Shaping a nanobody against Mini-ribonuclease 3

The target is Mini-ribonuclease 3 from a Clostridiales bacterium, a small member of the RNase III family, and the sequence used here may represent one domain of it. The site is almost entirely helical and mixes hydrophobic side chains with polar and charged ones.

Target sequence: MEGEKAQALHPLKLAYIGDAVYTLYCRNKVVGSGHKPKQLHRMVTQKVRAGAQAEAMQSLWRHLTNREEEIAKRGRNTHAGHSCPKGATTEEYALSTAFEALVGYLYLTKQHERLQTLLTIIEVENAKDSFAY

Starting nanobody: QVQLVESGGGLVQAGGSLRLSCAASGRTSSILAMGWFRQAPGKERDIVAAIIFEINDAYYADSVKGRFTISRDNAKNTVYLQMNSLKPEDTAVYYCNAYLATPNFPGIAESWGQGTQVTVSS

This is the structural model for those sequences.
Amino acid sequence: MEGEKAQALHPLKLAYIGDAVYTLYCRNKVVGSGHKPKQLHRMVTQKVRAGAQAEAMQSLWRHLTNREEEIAKRGRNTHAGHSCPKGATTEEYALSTAFEALVGYLYLTKQHERLQTLLTIIEVENAKDSFAY
Amino acid sequence: QVQLVESGGGLVQAGGSLRLSCAASGRTSSILAMGWFRQAPGKERDIVAAIIFEINDAYYADSVKGRFTISRDNAKNTVYLQMNSLKPEDTAVYYCNAYLATPNFPGIAESWGQGTQVTVSS
Repeated sequence: MEGEKAQALHPLKLAYIGDAVYTLYCRNKVVGSGHKPKQLHRMVTQKVRAGAQAEAMQSLWRHLTNREEEIAKRGRNTHAGHSCPKGATTEEYALSTAFEALVGYLYLTKQHERLQTLLTIIEVENAKDSFAY
Repeated sequence: QVQLVESGGGLVQAGGSLRLSCAASGRTSSILAMGWFRQAPGKERDIVAAIIFEINDAYYADSVKGRFTISRDNAKNTVYLQMNSLKPEDTAVYYCNAYLATPNFPGIAESWGQGTQVTVSS
């Protein structure tokens, strides 16, 4: 999809794609492990829930191009005055939509290497917490 | 296809230093990031340090900050882990890892080395 067409999509349509792309990415990260299906589900849920996506978005802001930042900000601003998912704050929900809109945008515009670079930043940032002990 | 070969492990007294090397070969232009992981017996493999090539930024686990430094050769096919002020709890097999660009995204591509033993005696 051309950048102008993707940029013109409603942020929730971008997030619709980004949700699927990020979930599949997270599943691909864990499916080859020796863990049982219940544990795989838990591992993925911990990464795809709104709070985790909000943390991921916060780690990305300083690395974004101007265009990427615009897309993320439009996603963040989409939910003014609307209900948010259970278990998430209004800010977490807004940031998770920013994250998913950014992922959807990069995917639809075929910027796969750029998207992989951003996801690698998140993987490293998330791994820092796994060393707590 | 990217191949990783670690070197530099060994036995060292607490407070000592080691330098690990990881040489990459093959389709090295596909490398997005390289890092070091470690695994002690009975434990999961945990990240130690990583460097992301595009932004040339390094990340460290809290347990190694200020003691370990990851660096990259100018040729960009080799990364190093300088390990200073080593402690017995740093004893583990250390693995080099590379995250690779893949046309099969959201599929995953990565390579692992065979590992090098680091043993820190008290």

Numbering runs sequentially along each chain and follows no antibody scheme. All structures and outcomes are computed predictions, and none has been checked by experiment.

In the starting model, the nanobody's CDR2 and nearby framework lie along the target's C-terminal stretch from T117 to F131, while its D57 forms a salt bridge with target R62. In CDR3, F105 nestles among target V21, Y25, Y107, H112, L115 and Q116, and P106 and I108 rest on target Y25. Each step modifies the best design so far, called the working design, and is compared with it.

The first step makes L32V in CDR1, and predicted affinity decreases. Leucine rests against target Q116, whereas valine only grazes that residue and its neighbours E113, T117 and T120. The shorter side chain probably lacks the reach to sit firmly on this helix, and L32 stays.

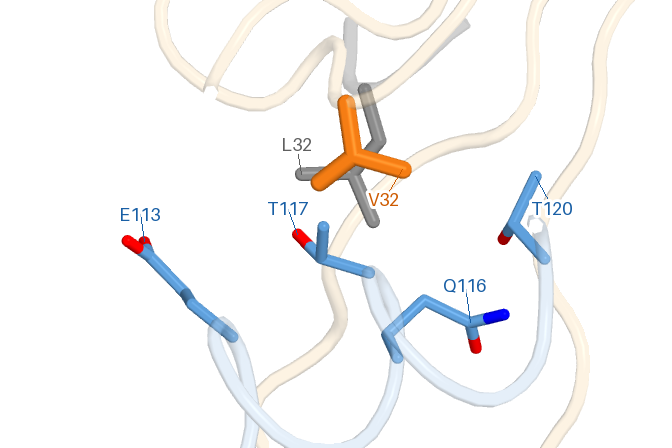
L32V beside target E113, Q116, T117 and T120, with the old side chain in gray, the new one in orange and target residues in blue. Dashes in these pictures mark polar contacts in a single prediction; some don't hold up in repeat predictions, and the text doesn't count them.

With I55V in CDR2, predicted affinity is essentially unchanged. Isoleucine touches target H63 and I121; valine keeps only H63, which the nanobody's D57 now also meets. The new contact may offset the lost one. The working design remains the starting sequence.

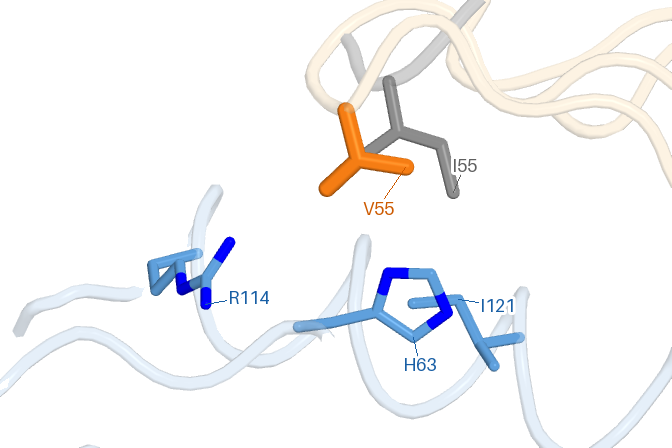
I55V with target H63, R114 and I121.

Combining L32Q, I52T and F105T makes the nanobody less likely to bind, by the model. Residue 32 shifts from target Q116 to T120. In CDR2, threonine loses the close fit of I52 against target T120 and I121, and T105 retains only target H112 from the phenylalanine's broad footprint. Although P106 gains target V21 and L119, the loss of hydrophobic surface is a plausible cause. The changes are discarded, with none singled out.

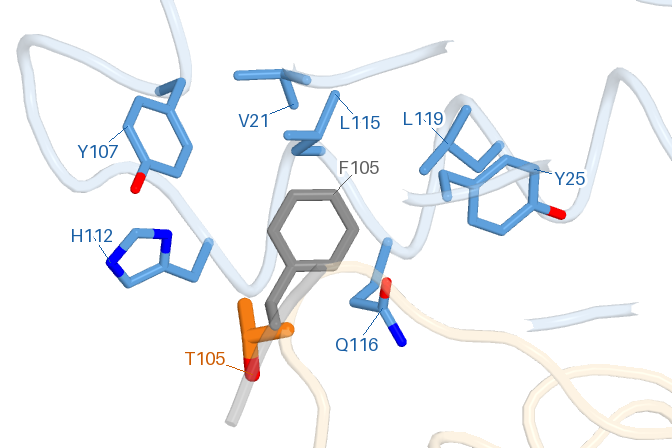
F105T among target V21, Y25, Y107, H112, L115 and Q116.

The next step brings Y59R, A101P and P106R, and predicted affinity decreases sharply. In CDR2, R59 preserves the tyrosine's contacts with target V124 and E125, adding a salt bridge to E125 and a hydrogen bond to H63, but it puts positive charge near target R62. Residue 101 only brushes target Q116 in either form. R106 trades proline's packing against target Y25 for a backbone hydrogen bond to N28. Repulsion or a reshaped CDR3 could outweigh the new polar bonds, and the set is dropped.

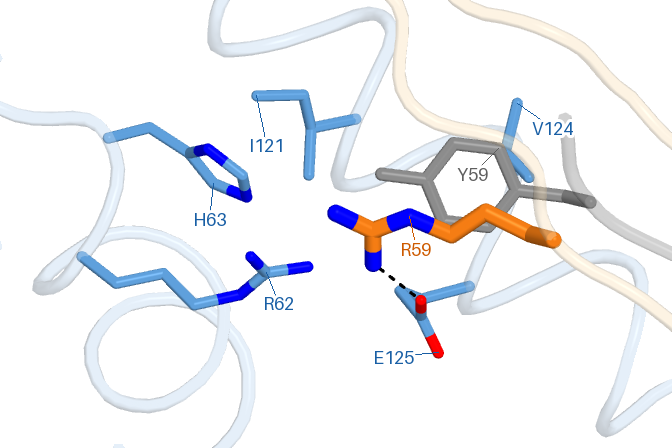
Y59R with target R62, H63, V124 and E125.

When A50G, I55A and T102P are made together, the model finds binding much less likely. G50 in CDR2 lacks the methyl group that rested on target V124, and A55 has no lasting contact where isoleucine met target H63 and I121. Proline, which has no amide hydrogen and restricts the backbone, loses the backbone hydrogen bond from CDR3 residue 102 to target Q116. Any of these losses may contribute, and none of the changes is kept.

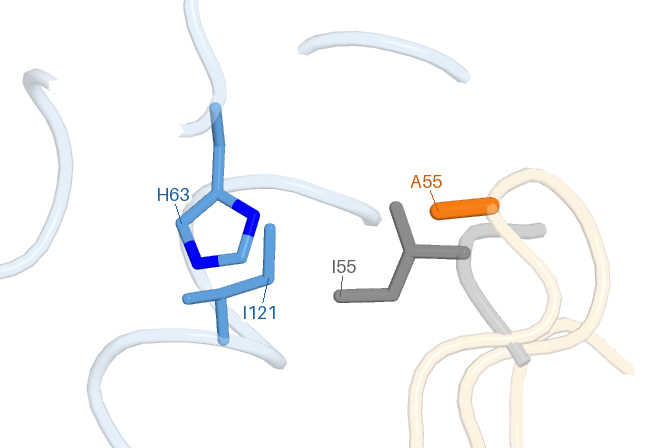
I55A with target H63 and I121.

Y59I is then made alone, and predicted affinity increases. Both side chains lie against target V124 and E125, so the contacts do not explain the gain. A compact aliphatic group may simply fit this helical surface better than a phenol ring. I59 enters the working design.

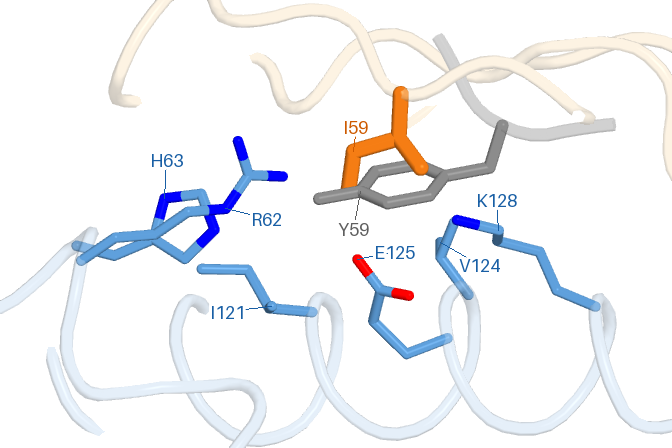
Y59I with target R62, H63, V124, E125 and K128.

Adding I55V, F105V and G107F makes the nanobody more likely to bind, by the model. Residue 55 moves from target I121 to H63, and V105 keeps target Y107 and H112 while releasing L115 and Q116. The nanobody's F107 preserves glycine's backbone hydrogen bond to target Q116 and lays a ring against target L24, Y25 and N28. Meanwhile P106 gives up target L24 and N28, and I108 leaves target L119. Since I55V was neutral earlier, the redistribution of aromatic bulk within CDR3 is the likelier source of the gain, though neither loop change is isolated. All three are carried forward.

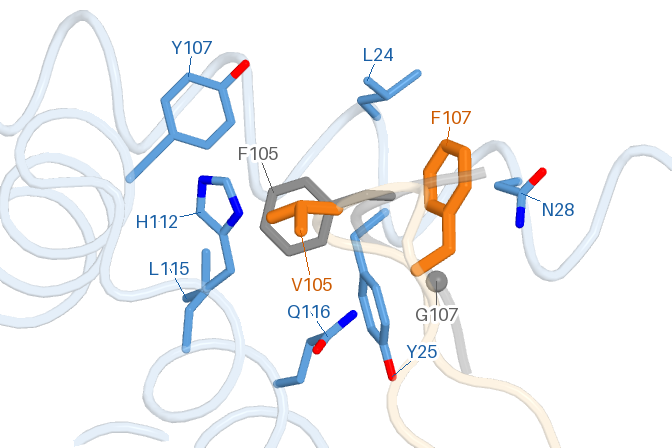
F105V and G107F with target L24, Y25, N28, Y107, H112 and Q116.

With I59Y, V105I and I108P, predicted affinity decreases. The restored tyrosine adds hydrogen bonds to target R62 and E125. I105 exchanges contact with target Y107 and H112 for a backbone hydrogen bond to Q116, and P108 meets target L119 in place of T120. The result agrees with the earlier preference for isoleucine at 59, although the CDR3 changes may share the cost. The working design stands.

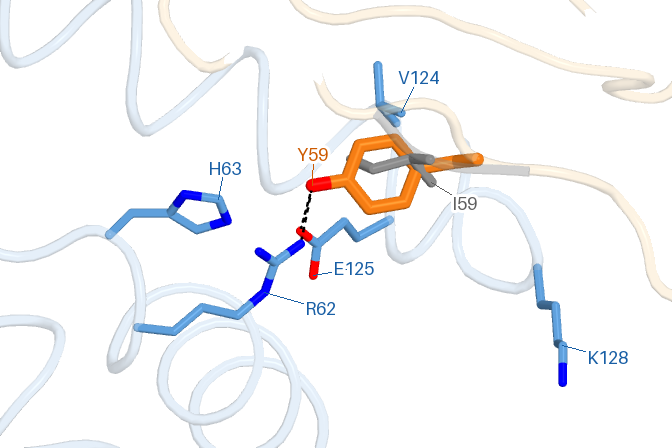
I59Y with target R62, H63, V124 and E125.

T102I leaves the nanobody about as likely to bind, by the model. The hydrogen bond to target Q116 uses the backbone and survives, which may explain the tolerance. Elsewhere, gains such as L32 against target T120 accompany losses such as the salt bridge from E54 to target R114. T102 is retained.

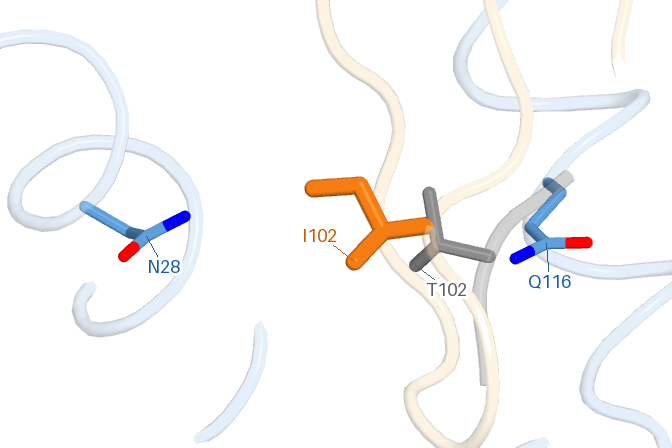
T102I with target N28 and Q116.

After I108L, predicted affinity holds roughly level. Leucine keeps isoleucine's contacts with target Y25, Q116 and T120 and also reaches L119. The site appears to accept either branching pattern in an aliphatic side chain of this size, and the working design keeps I108.

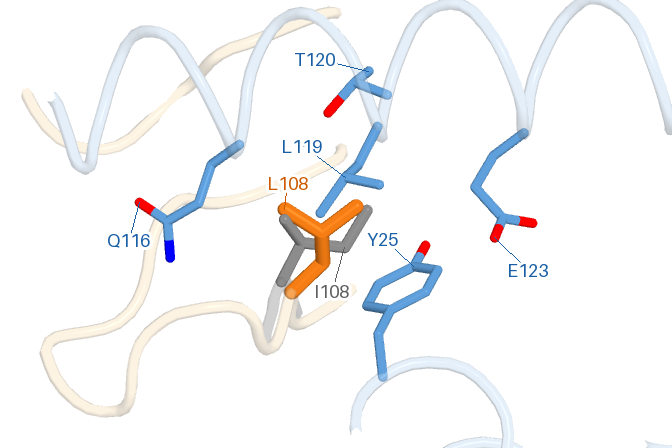
I108L with target Y25, Q116, L119 and T120.

The CDR3 changes Y99S, P106H and F107S make binding less likely in the model. Y99 spans target T120, E123 and V124, whereas serine scarcely reaches T120. S107 keeps the backbone bond to target Q116 and hydrogen bonds to N28, but the ring's packing is gone. H106 leaves target V21 and covers L24, Y25 and N28, apparently without making up for the removal of two aromatic side chains. The changes are set aside.

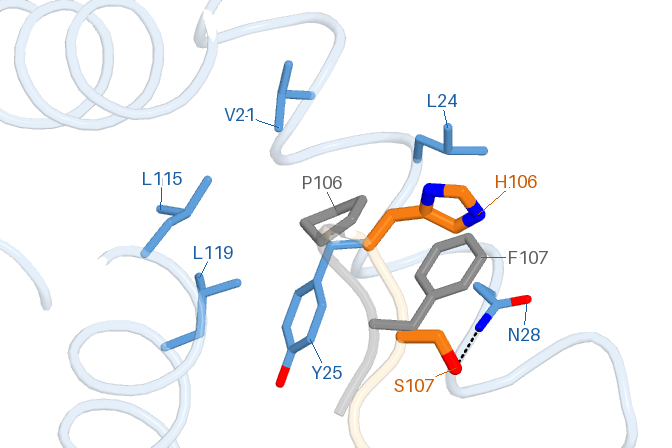
P106H and F107S with target V21, L24, Y25 and N28.

Under I59F, V105F and I108T, predicted affinity decreases greatly. F59 extends to target I121 and K128, and F105 regains a broad footprint much like its original one. However, T108 holds only target Y25, and the nanobody's F107 loses target L24 and Y25. Rings at 105 and 107 may compete for the same surface, so that wider contact at one position costs its neighbour. The working design is unaltered.

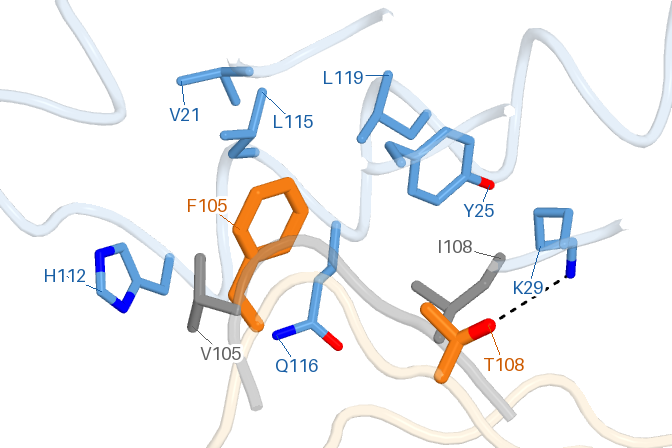
V105F and I108T with target V21, Y25, H112, L115, Q116 and L119.

P106G, F107H and I108Y together leave the nanobody far less likely to bind, by the model. Glycine replaces proline's contacts at target V21 and Y25 with a backbone hydrogen bond to N28. H107 only skims the surface and loses the backbone bond to target Q116, while Y108 keeps target Y25 but turns from Q116 and T120 toward K29 and E123. A more flexible, less snugly seated loop is a reasonable interpretation. None of the changes is adopted.

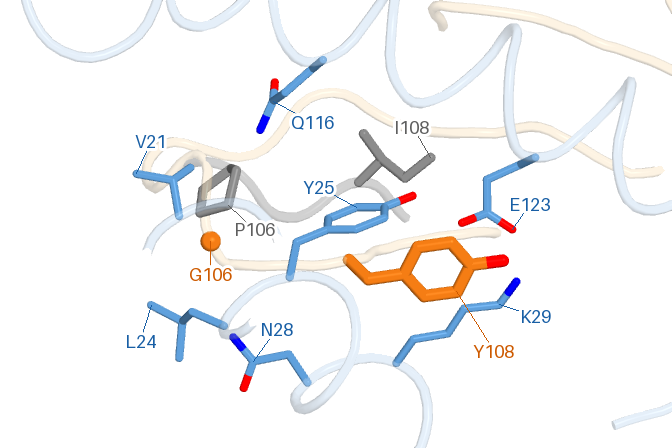
I108Y and P106G with target V21, Y25, N28, K29 and E123.

Another step combines T102N, V105Y and I108Y, and predicted affinity decreases steeply. N102 maintains the backbone bond to target Q116. Y105 leaves target Y107 and H112 to hydrogen bond with N28 and Q116, and Y108 adds hydrogen bonds to target Y25 and K29. Between them, P106 loses target V21 and Y25, suggesting that the bulky tyrosines displace the loop. This variant is also dropped.

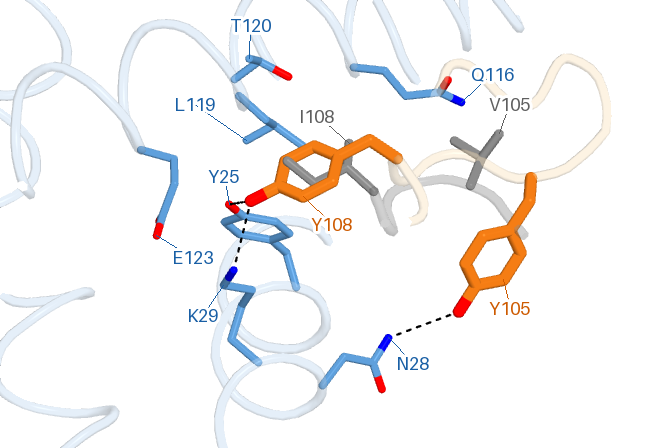
I108Y and V105Y with target Y25, N28, K29 and Q116.

With A33T, T102G and I108Y, the model rates binding much less likely. In CDR1, T33 hydrogen bonds to target T120, which alanine hardly touched. G102 keeps the backbone bond to target Q116, and Y108 hydrogen bonds to target Y25 and gains L119 but leaves Q116. Further away, E54 loses target T117 and Y99 loses target V124. The local contacts do not readily explain so large a decline; I108Y recurs in strongly disfavored variants but is never tested alone. The changes are not kept.

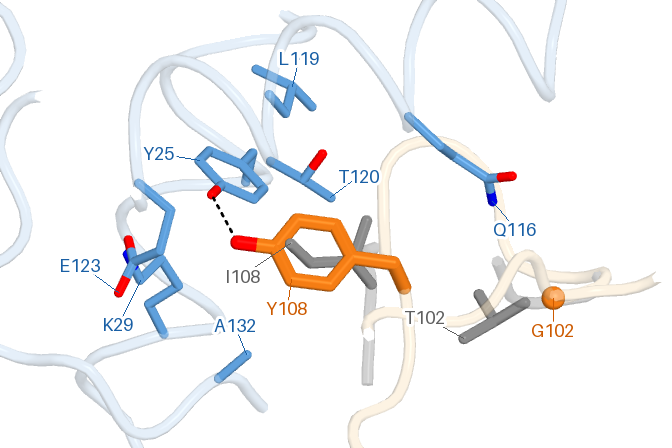
I108Y and T102G with target Y25, Q116, L119 and T120.

The best design overall carries I55V, Y59I, F105V and G107F. Its predicted affinity is far higher than that of the starting nanobody, and its interface is modelled with confidence.

Final nanobody: QVQLVESGGGLVQAGGSLRLSCAASGRTSSILAMGWFRQAPGKERDIVAAIIFEVNDAIYADSVKGRFTISRDNAKNTVYLQMNSLKPEDTAVYYCNAYLATPNVPFIAESWGQGTQVTVSS

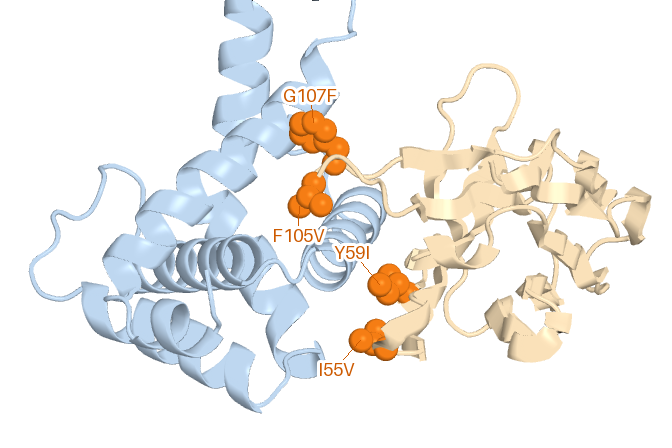
The final complex, with the target in pale blue, the nanobody in pale orange and side chains that differ from the start as orange spheres.

Against this target, the predictions favor hydrophobic side chains sized to fit the helical surface. The clearest preferences are for isoleucine at nanobody position 59, against target V124 and E125, and leucine over valine at 32, beside target Q116. The nanobody's I47, A50, I52 and aromatic Y99 cover the target helix from T120 to K128, while its acidic E54 and D57 pair with target R114 and R62. In CDR3, the favored combination is a small valine at 105, proline at 106, phenylalanine at 107 and isoleucine or leucine at 108, with the latter three positions gathered around target Y25. Backbone hydrogen bonds from 102 and 107 tie this loop to target Q116. Position 55 accepts isoleucine or valine, and 102 accepts threonine or isoleucine.

The cautions come mostly from combined changes and are therefore less certain. The predictions disfavor trimming the packing residues to small or polar ones, placing arginine or an aromatic ring at 59, and flanking the nanobody's F107 with further rings at 105 or 108. Added hydrogen bonds do not rescue predicted affinity in the variants that disturb this packing.